A leucine at the end of a helix stood out in this site on an AsnC-family transcriptional regulator from Loktanella, because the starting antibody Fv had gathered its interface around it. All structures and binding effects described here were computed rather than measured, and they could be mistaken.

Target sequence: MTTCVFVQIRCTPGTTYDVADAIALREIHSELYSTSGDFDLLMKAYVPTDRDVGHFINESVAGIKGIERTLTTLTFKAF

Starting Fv: VH: QVQLVESGGGVVQPGGSLRLSCAASGFTFSSHSMHWVRQVPGKGLEWVAIISRDGRVKYYADSVQGRFTISRDNSKKTLFLRMNSLRAEDTAVYYCAKNQSGYTAVQYWGQGTLVTVSS VL: DIQMTQSPSTLSASVGDRVTITCRASQGIIDSLAWYQQKPGKAPKLLIYKADNLESGVPSRFSGSGSGTEFTLTITSLQPEDFATYYCQQYFGGWTFGQGTKVEIK

Co-folded model of the target and the binder:
Amino acid sequence: MTTCVFVQIRCTPGTTYDVADAIALREIHSELYSTSGDFDLLMKAYVPTDRDVGHFINESVAGIKGIERTLTTLTFKAF
Amino acid sequence: QVQLVESGGGVVQPGGSLRLSCAASGFTFSSHSMHWVRQVPGKGLEWVAIISRDGRVKYYADSVQGRFTISRDNSKKTLFLRMNSLRAEDTAVYYCAKNQSGYTAVQYWGQGTLVTVSS
Amino acid sequence: DIQMTQSPSTLSASVGDRVTITCRASQGIIDSLAWYQQKPGKAPKLLIYKADNLESGVPSRFSGSGSGTEFTLTITSLQPEDFATYYCQQYFGGWTFGQGTKVEIK
Repeated sequence: MTTCVFVQIRCTPGTTYDVADAIALREIHSELYSTSGDFDLLMKAYVPTDRDVGHFINESVAGIKGIERTLTTLTFKAF
Repeated sequence: QVQLVESGGGVVQPGGSLRLSCAASGFTFSSHSMHWVRQVPGKGLEWVAIISRDGRVKYYADSVQGRFTISRDNSKKTLFLRMNSLRAEDTAVYYCAKNQSGYTAVQYWGQGTLVTVSS
Repeated sequence: DIQMTQSPSTLSASVGDRVTITCRASQGIIDSLAWYQQKPGKAPKLLIYKADNLESGVPSRFSGSGSGTEFTLTITSLQPEDFATYYCQQYFGGWTFGQGTKVEIK
């Protein structure tokens, strides 16, 4: 079983596409978008329900240069 | 069971070109990043290239950048490596490799195909 | 580039011995480290991923440990089929292999 989460990713200026490429190669996301506002990328991902969400996301992006911060939003129900 | 079968290796002169193919089966090919890794006979392993599952993102080792092109055809479950401007130091066994799900560690390897670059 | 250095380059051992192979990264890689076994004329085979996770179908005599820059592969009771070359590989930033450690029969 998995939990759907949305992760907003703030990138060091000039690195957004490199960060997006790294995520794509790691097969982390189900969907990934560039966005306007305080964050640069929005990622939809599925986390195994027996795993800590924060730890899982941090491990998944470990070593990707250019990530300044992430903000993970849990979901409870899809309509 | 996962199978990766490389083909297209052979003997080619310096400056020549060659295209390697890798037929994949036993897994959902379009869901995984794929690698090429090479090994000079009797020597260690050297990563060559990676391609994302949809084929849009490609990275190369510095030693092959600008000369090699990785590509894939998801409908035919086939990975490719086009090698141009070949040099003697490109002589190696070339392995097709499947990425580990959710991580970039290489999980499964083909048996390799030999490329020999000599005059 | 993150360089991976293995030691020793060659190791002589007897069946039943405990052997330890080490791998050092030139910078911290957390636990993004894999170990591979390669027998002559064969493709490499994944043994350990994420420093200490045993790949399915790999005998429990193989184990991995370490984090950051220092990693070890341990074989607790060497078997005849374990004579091979072992490679570490980092996947934290890029994909870099160690130079290999050949385990030979004494």

Residues were numbered sequentially along each chain, not by an antibody scheme. The leucine, target Leu25, lay against heavy Ile50, Ser52, Val57, Tyr59 and Thr104 and light Trp95. Heavy Val57 also touched target Asp21.

Trial 1 made the heavy p.His32Tyr and p.Gly102Leu mutant; predicted target binding was enhanced. In CDR-H3, Gly102 had only grazed target Glu27, whereas Leu102 formed a backbone-to-backbone hydrogen bond with target Arg26 and rested on target Ile28 and Phe56, nonpolar partners that suit a leucine. In CDR-H1, Tyr32 leaned on Glu27, where histidine had made no lasting contact.

The pose also shifted, bringing hydrogen bonds from heavy Asn99 to the target's Leu25 backbone and Glu27, and from heavy Ser101 to Glu27. Neither substitution could be credited alone, and both passed into the incumbent, the best design so far.

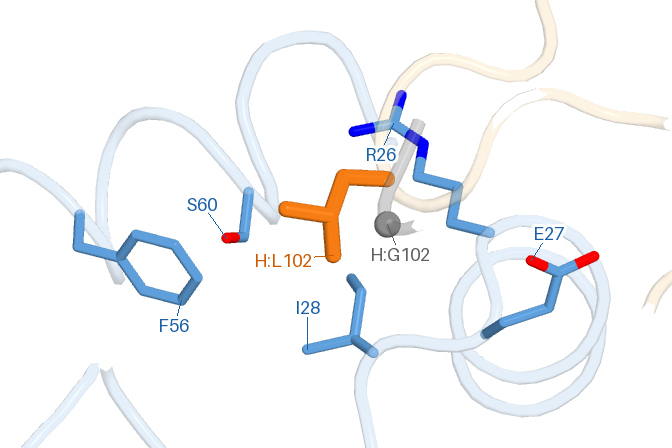
Heavy p.Gly102Leu, with the old side chain in gray, the new one in orange, and target residues including Arg26, Ile28 and Phe56 in blue. Dashes in these pictures mark polar contacts in a single prediction; the text follows the consensus of the predictions, so the two can differ.

Trial 2 set heavy p.Gln100Leu against the incumbent, and the predicted advantage in binding went to the variant. Neither side chain at this CDR-H3 position touched the target steadily, so direct contacts did not explain the gain. Heavy Thr104 picked up packing against target Leu25, perhaps reflecting an adjustment of the loop. The substitution was kept.

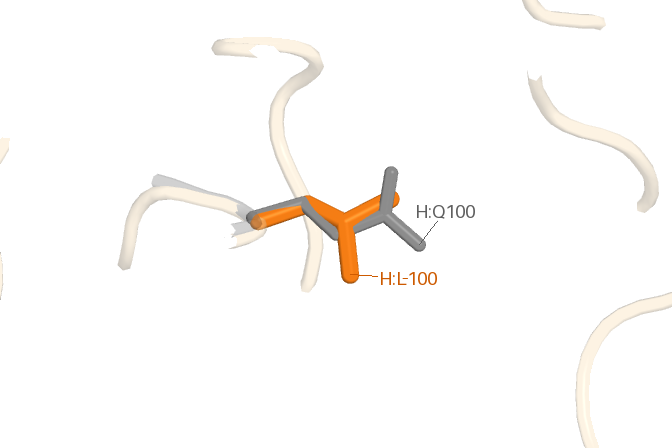
Heavy p.Gln100Leu, with no target residue near enough to be drawn.

With heavy p.Tyr32His and p.Tyr59Gly in place for trial 3, predicted binding rose. The restored His32 still lay against target Glu27 and added a hydrogen bond, as an imidazole can with a carboxylate. In CDR-H2, Tyr59 had merely brushed target Asp21, and glycine made no stable contact. Elsewhere, Glu27 lost a hydrogen bond from heavy Ser33 and packing from heavy Arg53. The histidine's new bond may have helped, but so may the removal of Tyr59. Both substitutions joined the incumbent.

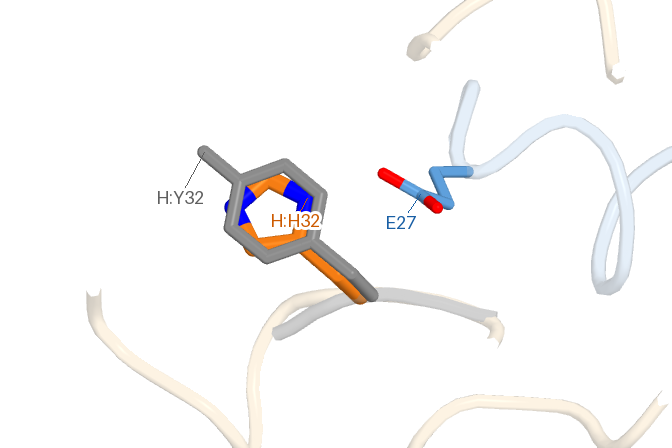
Heavy p.Tyr32His beside target Glu27.

Trial 4 made the heavy p.Tyr103Arg mutant; predicted binding was greatly diminished. Tyr103 in CDR-H3 had skimmed target Glu59, and arginine only skimmed target Arg26 and Glu59, forming no salt bridge. Such faint contacts did not account for so large a loss, although a new positive charge near Arg26 may have been unfavorable. The incumbent stood.

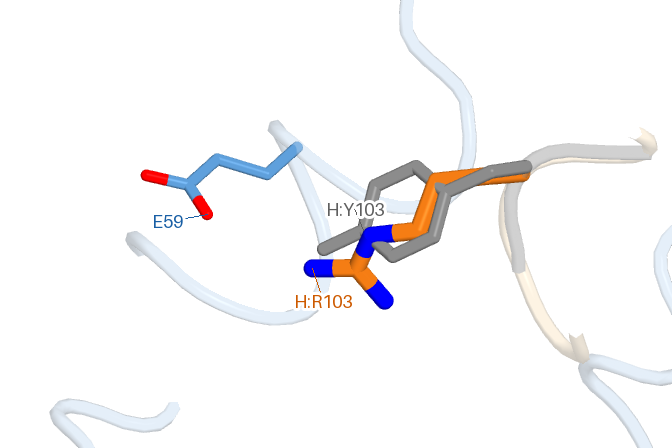
Heavy p.Tyr103Arg beside target Glu59.

Trial 5 compared heavy p.Arg53Ser plus p.Leu102Trp with the incumbent, which held a large advantage in modelled binding. Arg53 in CDR-H2 had lain against target His29 and hydrogen-bonded to both its backbone and its side chain, and serine kept none of this. Trp102 retained leucine's backbone bond to target Arg26 and its packing with Ile28 and Phe56. Losing His29 was a plausible cause, though tryptophan's bulk could also have mattered.

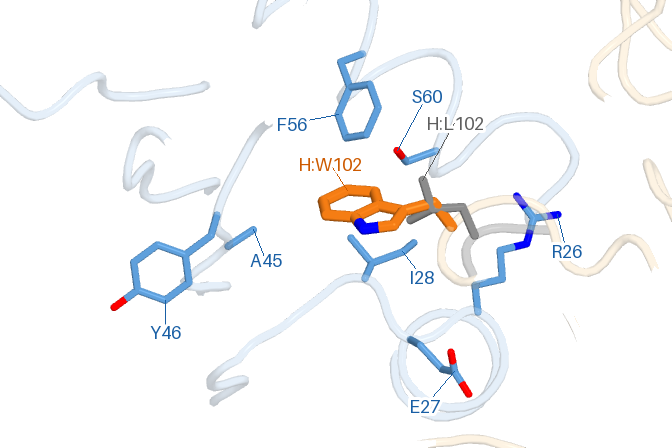
Heavy p.Leu102Trp among target residues including Arg26, Ile28 and Phe56.

With heavy p.His32Tyr and p.Asn99Thr in place for trial 6, expected binding fell steeply. His32 and Asn99 had each hydrogen-bonded to target Glu27, and Asn99 also to the Leu25 backbone. The variant could not be placed reliably, leaving its contacts unknown. Since earlier incumbents had carried Tyr32, suspicion fell more on the shorter, branched threonine, but the trial did not isolate it.

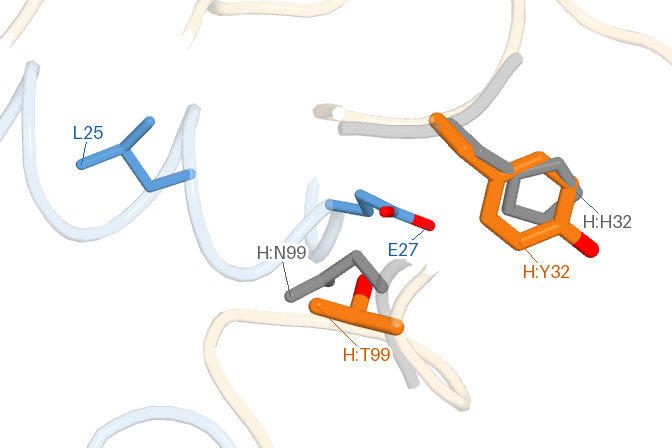
Heavy p.Asn99Thr and p.His32Tyr, laid onto the earlier design's pose near target Leu25 and Glu27.

Trial 7 made the heavy p.Ser33Asn and p.Asn99Tyr mutant; computed binding was sharply diminished. In CDR-H1, Asn33 kept serine's contacts with target Leu25 and Glu27 and added a hydrogen bond to the Ala24 backbone. Tyr99 still bonded to the Leu25 backbone but only rested against Glu27.

Farther away, heavy Leu102 lost its bond to target Arg26 and its packing with Ile28, and light Lys50 no longer leaned on target Glu59. Heavy Tyr103 gained a hydrogen bond to target Arg51, but like charges drew together: light Asp31 with Glu59, and light Lys50 with Arg51. The larger side chains appeared to have disturbed the wider interface, and neither was kept.

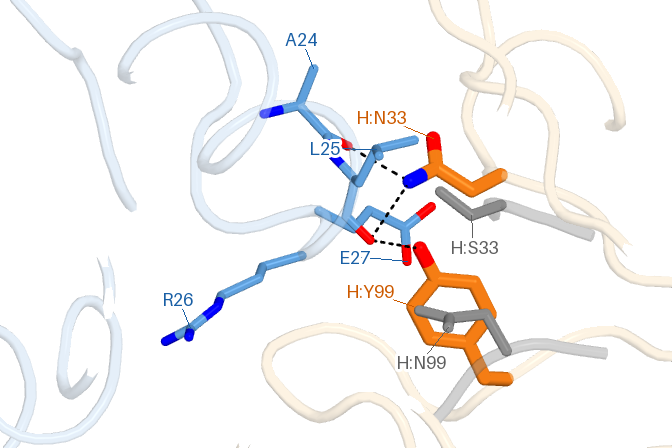
Heavy p.Ser33Asn and p.Asn99Tyr with target Ala24, Leu25, Arg26 and Glu27.

In trial 8, heavy p.Ser33Trp plus p.Arg53Asn faced the incumbent, and predicted binding favored the incumbent by far. Ser33 had hydrogen-bonded to the target's Leu25 backbone and, through its own backbone, to Glu27, while Arg53 had held target His29. No trustworthy pose emerged for the variant. Tryptophan may have been too large for the serine's space, and asparagine too short to reach His29.

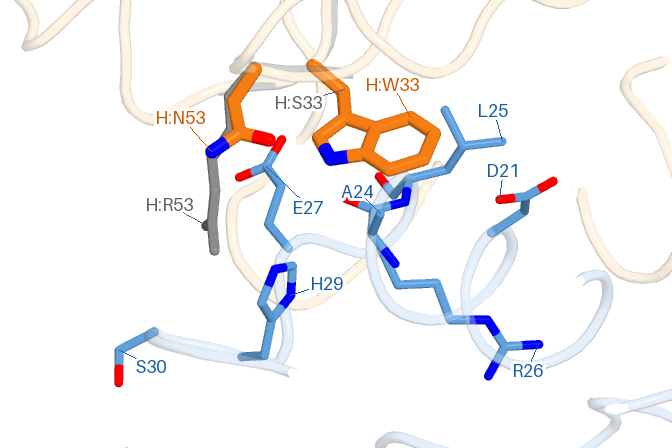
Heavy p.Ser33Trp and p.Arg53Asn, overlaid on the earlier design's pose near target Leu25, Glu27 and His29.

With heavy p.Ser33Trp and p.Ile51Leu in place for trial 9, modelled binding dropped sharply. Ile51 in CDR-H2 had made only glancing contact with target Leu25, and the variant's position was too uncertain to assign new contacts. Two poor outcomes sharing Trp33 suggested crowding there, although each involved a second substitution.

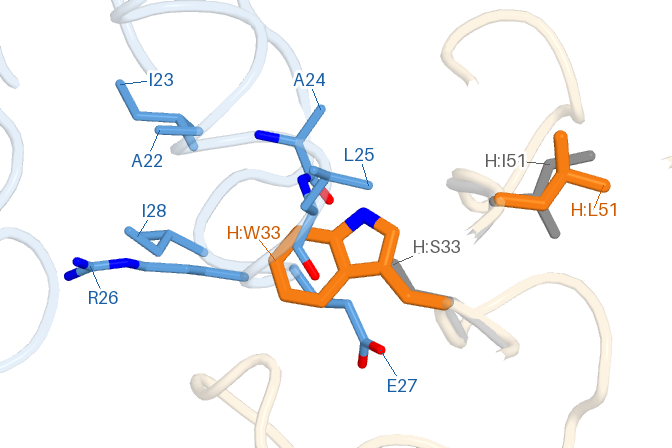
Heavy p.Ser33Trp and p.Ile51Leu, laid onto the earlier design's pose beside target Ala22 through Ile28.

Trial 10 made the heavy p.Leu102Gly and p.Val106Leu mutant; predicted binding was diminished. Gly102 preserved the backbone bond to target Arg26, which needs no side chain, but gave up the packing against Ile28 and Phe56. Position 106 in CDR-H3 had no steady target contact before or after. The lost hydrophobic contact was the likelier explanation, and the incumbent remained.

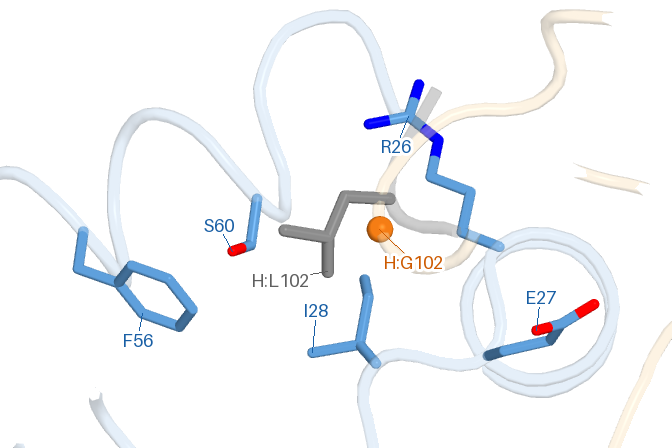
Heavy p.Leu102Gly with target residues including Arg26, Ile28 and Phe56.

Trial 11 weighed heavy p.Ser33Asn plus p.Arg56His against the incumbent, and the computed binding advantage went to the incumbent. Arg56 in CDR-H2 had formed a salt bridge with target Asp21, whereas the shorter, mostly neutral histidine made no lasting contact. Asn33 again added a bond to the target's Ala24 backbone, and heavy Ser101 gained packing against Glu27, but heavy Asn99 lost its bond to the Leu25 backbone. The additions apparently did not repay the losses.

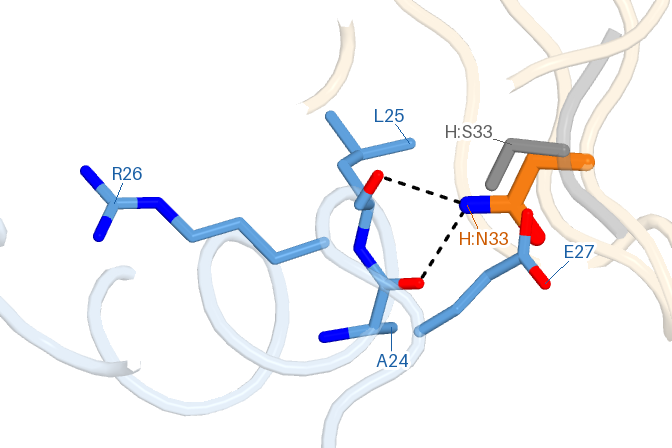
Heavy p.Ser33Asn with target Ala24, Leu25, Arg26 and Glu27.

With heavy p.Ser33Lys and p.Ser101Asn in place for trial 12, predicted binding fell far below the incumbent's. Both serines had hydrogen-bonded to target Glu27, and the variant yielded no dependable pose. A lysine near a glutamate can look attractive, but fit may have mattered more than charge at these closely engaged positions.

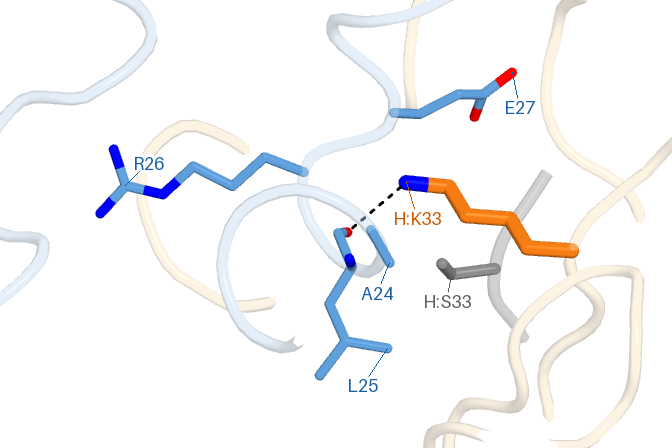
Heavy p.Ser33Lys beside target Ala24 through Glu27.

Trial 13 made the heavy p.Asn99His mutant; expected binding was greatly diminished. Histidine kept the bond to the target's Leu25 backbone but exchanged the Glu27 hydrogen bond for packing against Arg26 and Glu27. New hydrogen bonds from heavy Tyr103 to target Arg51 and from the light Phe92 backbone to Arg26 did not compensate. This single substitution showed that Asn99 mattered, probably because its compact amide could engage two partners at once.

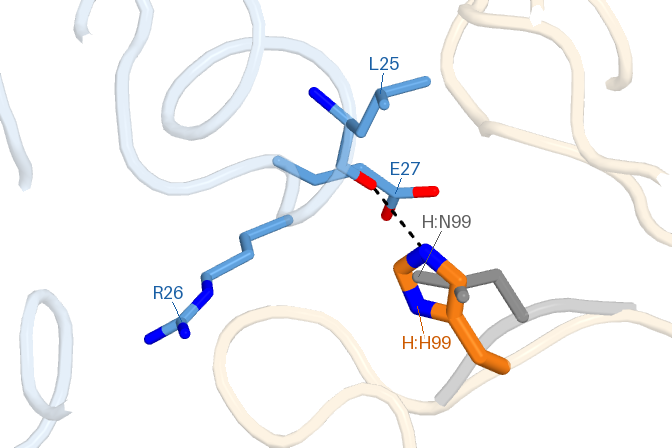
Heavy p.Asn99His with target Leu25, Arg26 and Glu27.

Trial 14 set heavy p.Ile50Thr against the incumbent, which kept a wide lead in predicted binding. Both side chains at this CDR-H2 position touched target Leu25, so the contacts alone did not explain the gap. A smaller, more polar threonine presumably covered the leucine less well.

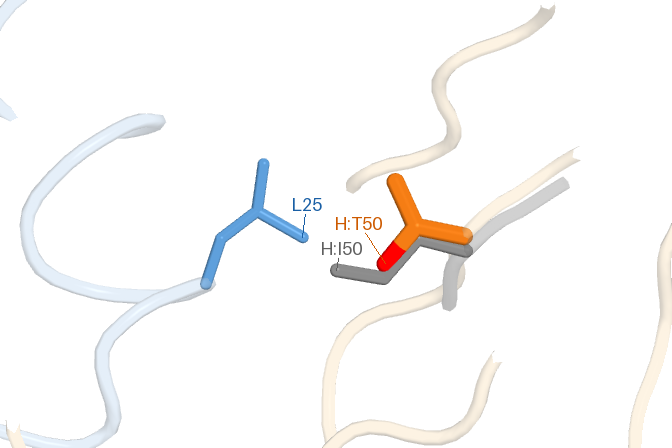
Heavy p.Ile50Thr beside target Leu25.

With heavy p.Ser52Met and p.Val57Leu in place for trial 15, computed binding fell heavily. In CDR-H2, Ser52 had lightly touched target Ala24 and Leu25, and Val57 had rested on Asp21 and Leu25. The variant had no reliable placement. Both replacements were larger, so crowding was a reasonable inference.

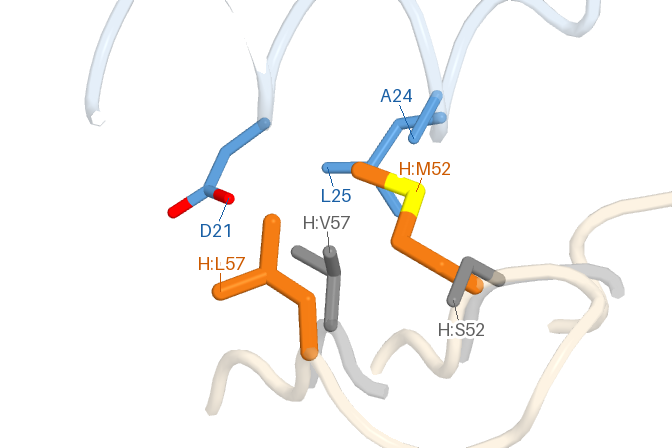
Heavy p.Val57Leu and p.Ser52Met, overlaid on the earlier design's pose near target Asp21, Ala24 and Leu25.

Trial 16 made the heavy p.Ser52Leu mutant; predicted binding was severely diminished. Serine's faint contact with target Ala24 and Leu25 gave way to a pose too uncertain to interpret, this time with Val57 unchanged. Together with the methionine result, this suggested that position 52 had little room for a large hydrophobic side chain.

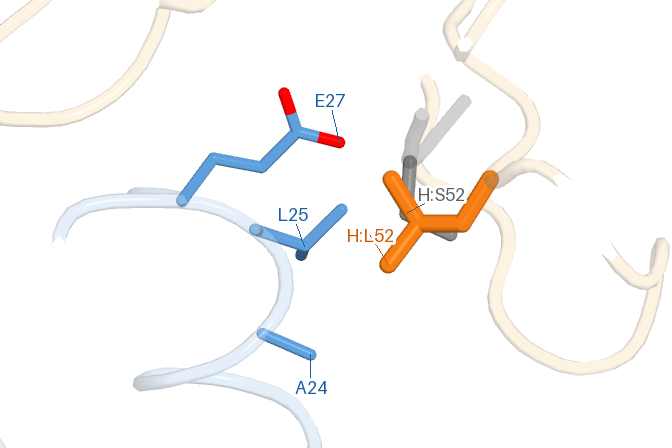
Heavy p.Ser52Leu with target Ala24, Leu25 and Glu27.

The best design overall was the incumbent from trial 3, carrying heavy p.Tyr59Gly, p.Gln100Leu and p.Gly102Leu, with heavy His32 restored. Its interface was modelled with confidence, and it was predicted to bind far better than the starting Fv.

Final Fv: VH: QVQLVESGGGVVQPGGSLRLSCAASGFTFSSHSMHWVRQVPGKGLEWVAIISRDGRVKGYADSVQGRFTISRDNSKKTLFLRMNSLRAEDTAVYYCAKNLSLYTAVQYWGQGTLVTVSS VL: DIQMTQSPSTLSASVGDRVTITCRASQGIIDSLAWYQQKPGKAPKLLIYKADNLESGVPSRFSGSGSGTEFTLTITSLQPEDFATYYCQQYFGGWTFGQGTKVEIK

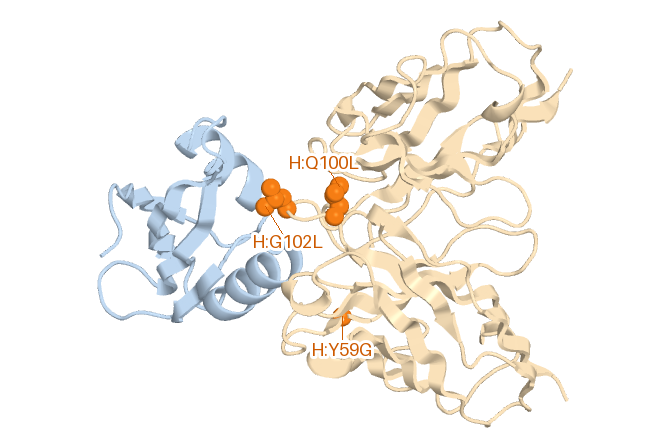
The whole final complex, with the target in pale blue, the binder in pale orange and the side chains that differ from the start as orange spheres.

The predictions favored a binder that met target Glu27 and the Leu25 backbone with compact hydrogen-bonding residues: heavy His32, Ser33, Ser101 and, most clearly, Asn99. They favored aliphatic side chains on the nonpolar patches, with heavy Ile50 and Val57 on target Leu25 and heavy Leu102 on target Ile28 and Phe56. Long basic side chains completed the interface, with heavy Arg53 on target His29, heavy Arg56 on target Asp21, and light Lys50, which was never varied, on target Glu59. Heavy Leu100 and Tyr103 were preferred despite little or no direct contact, while the benefit of heavy Gly59 was never isolated.

The predictions argued against threonine at heavy 50, arginine at heavy 103 and larger side chains at heavy 52 or 99. On the weaker evidence of paired substitutions, they also disfavored enlarging heavy Ser33, replacing heavy Leu102, or shortening heavy Arg53 or Arg56.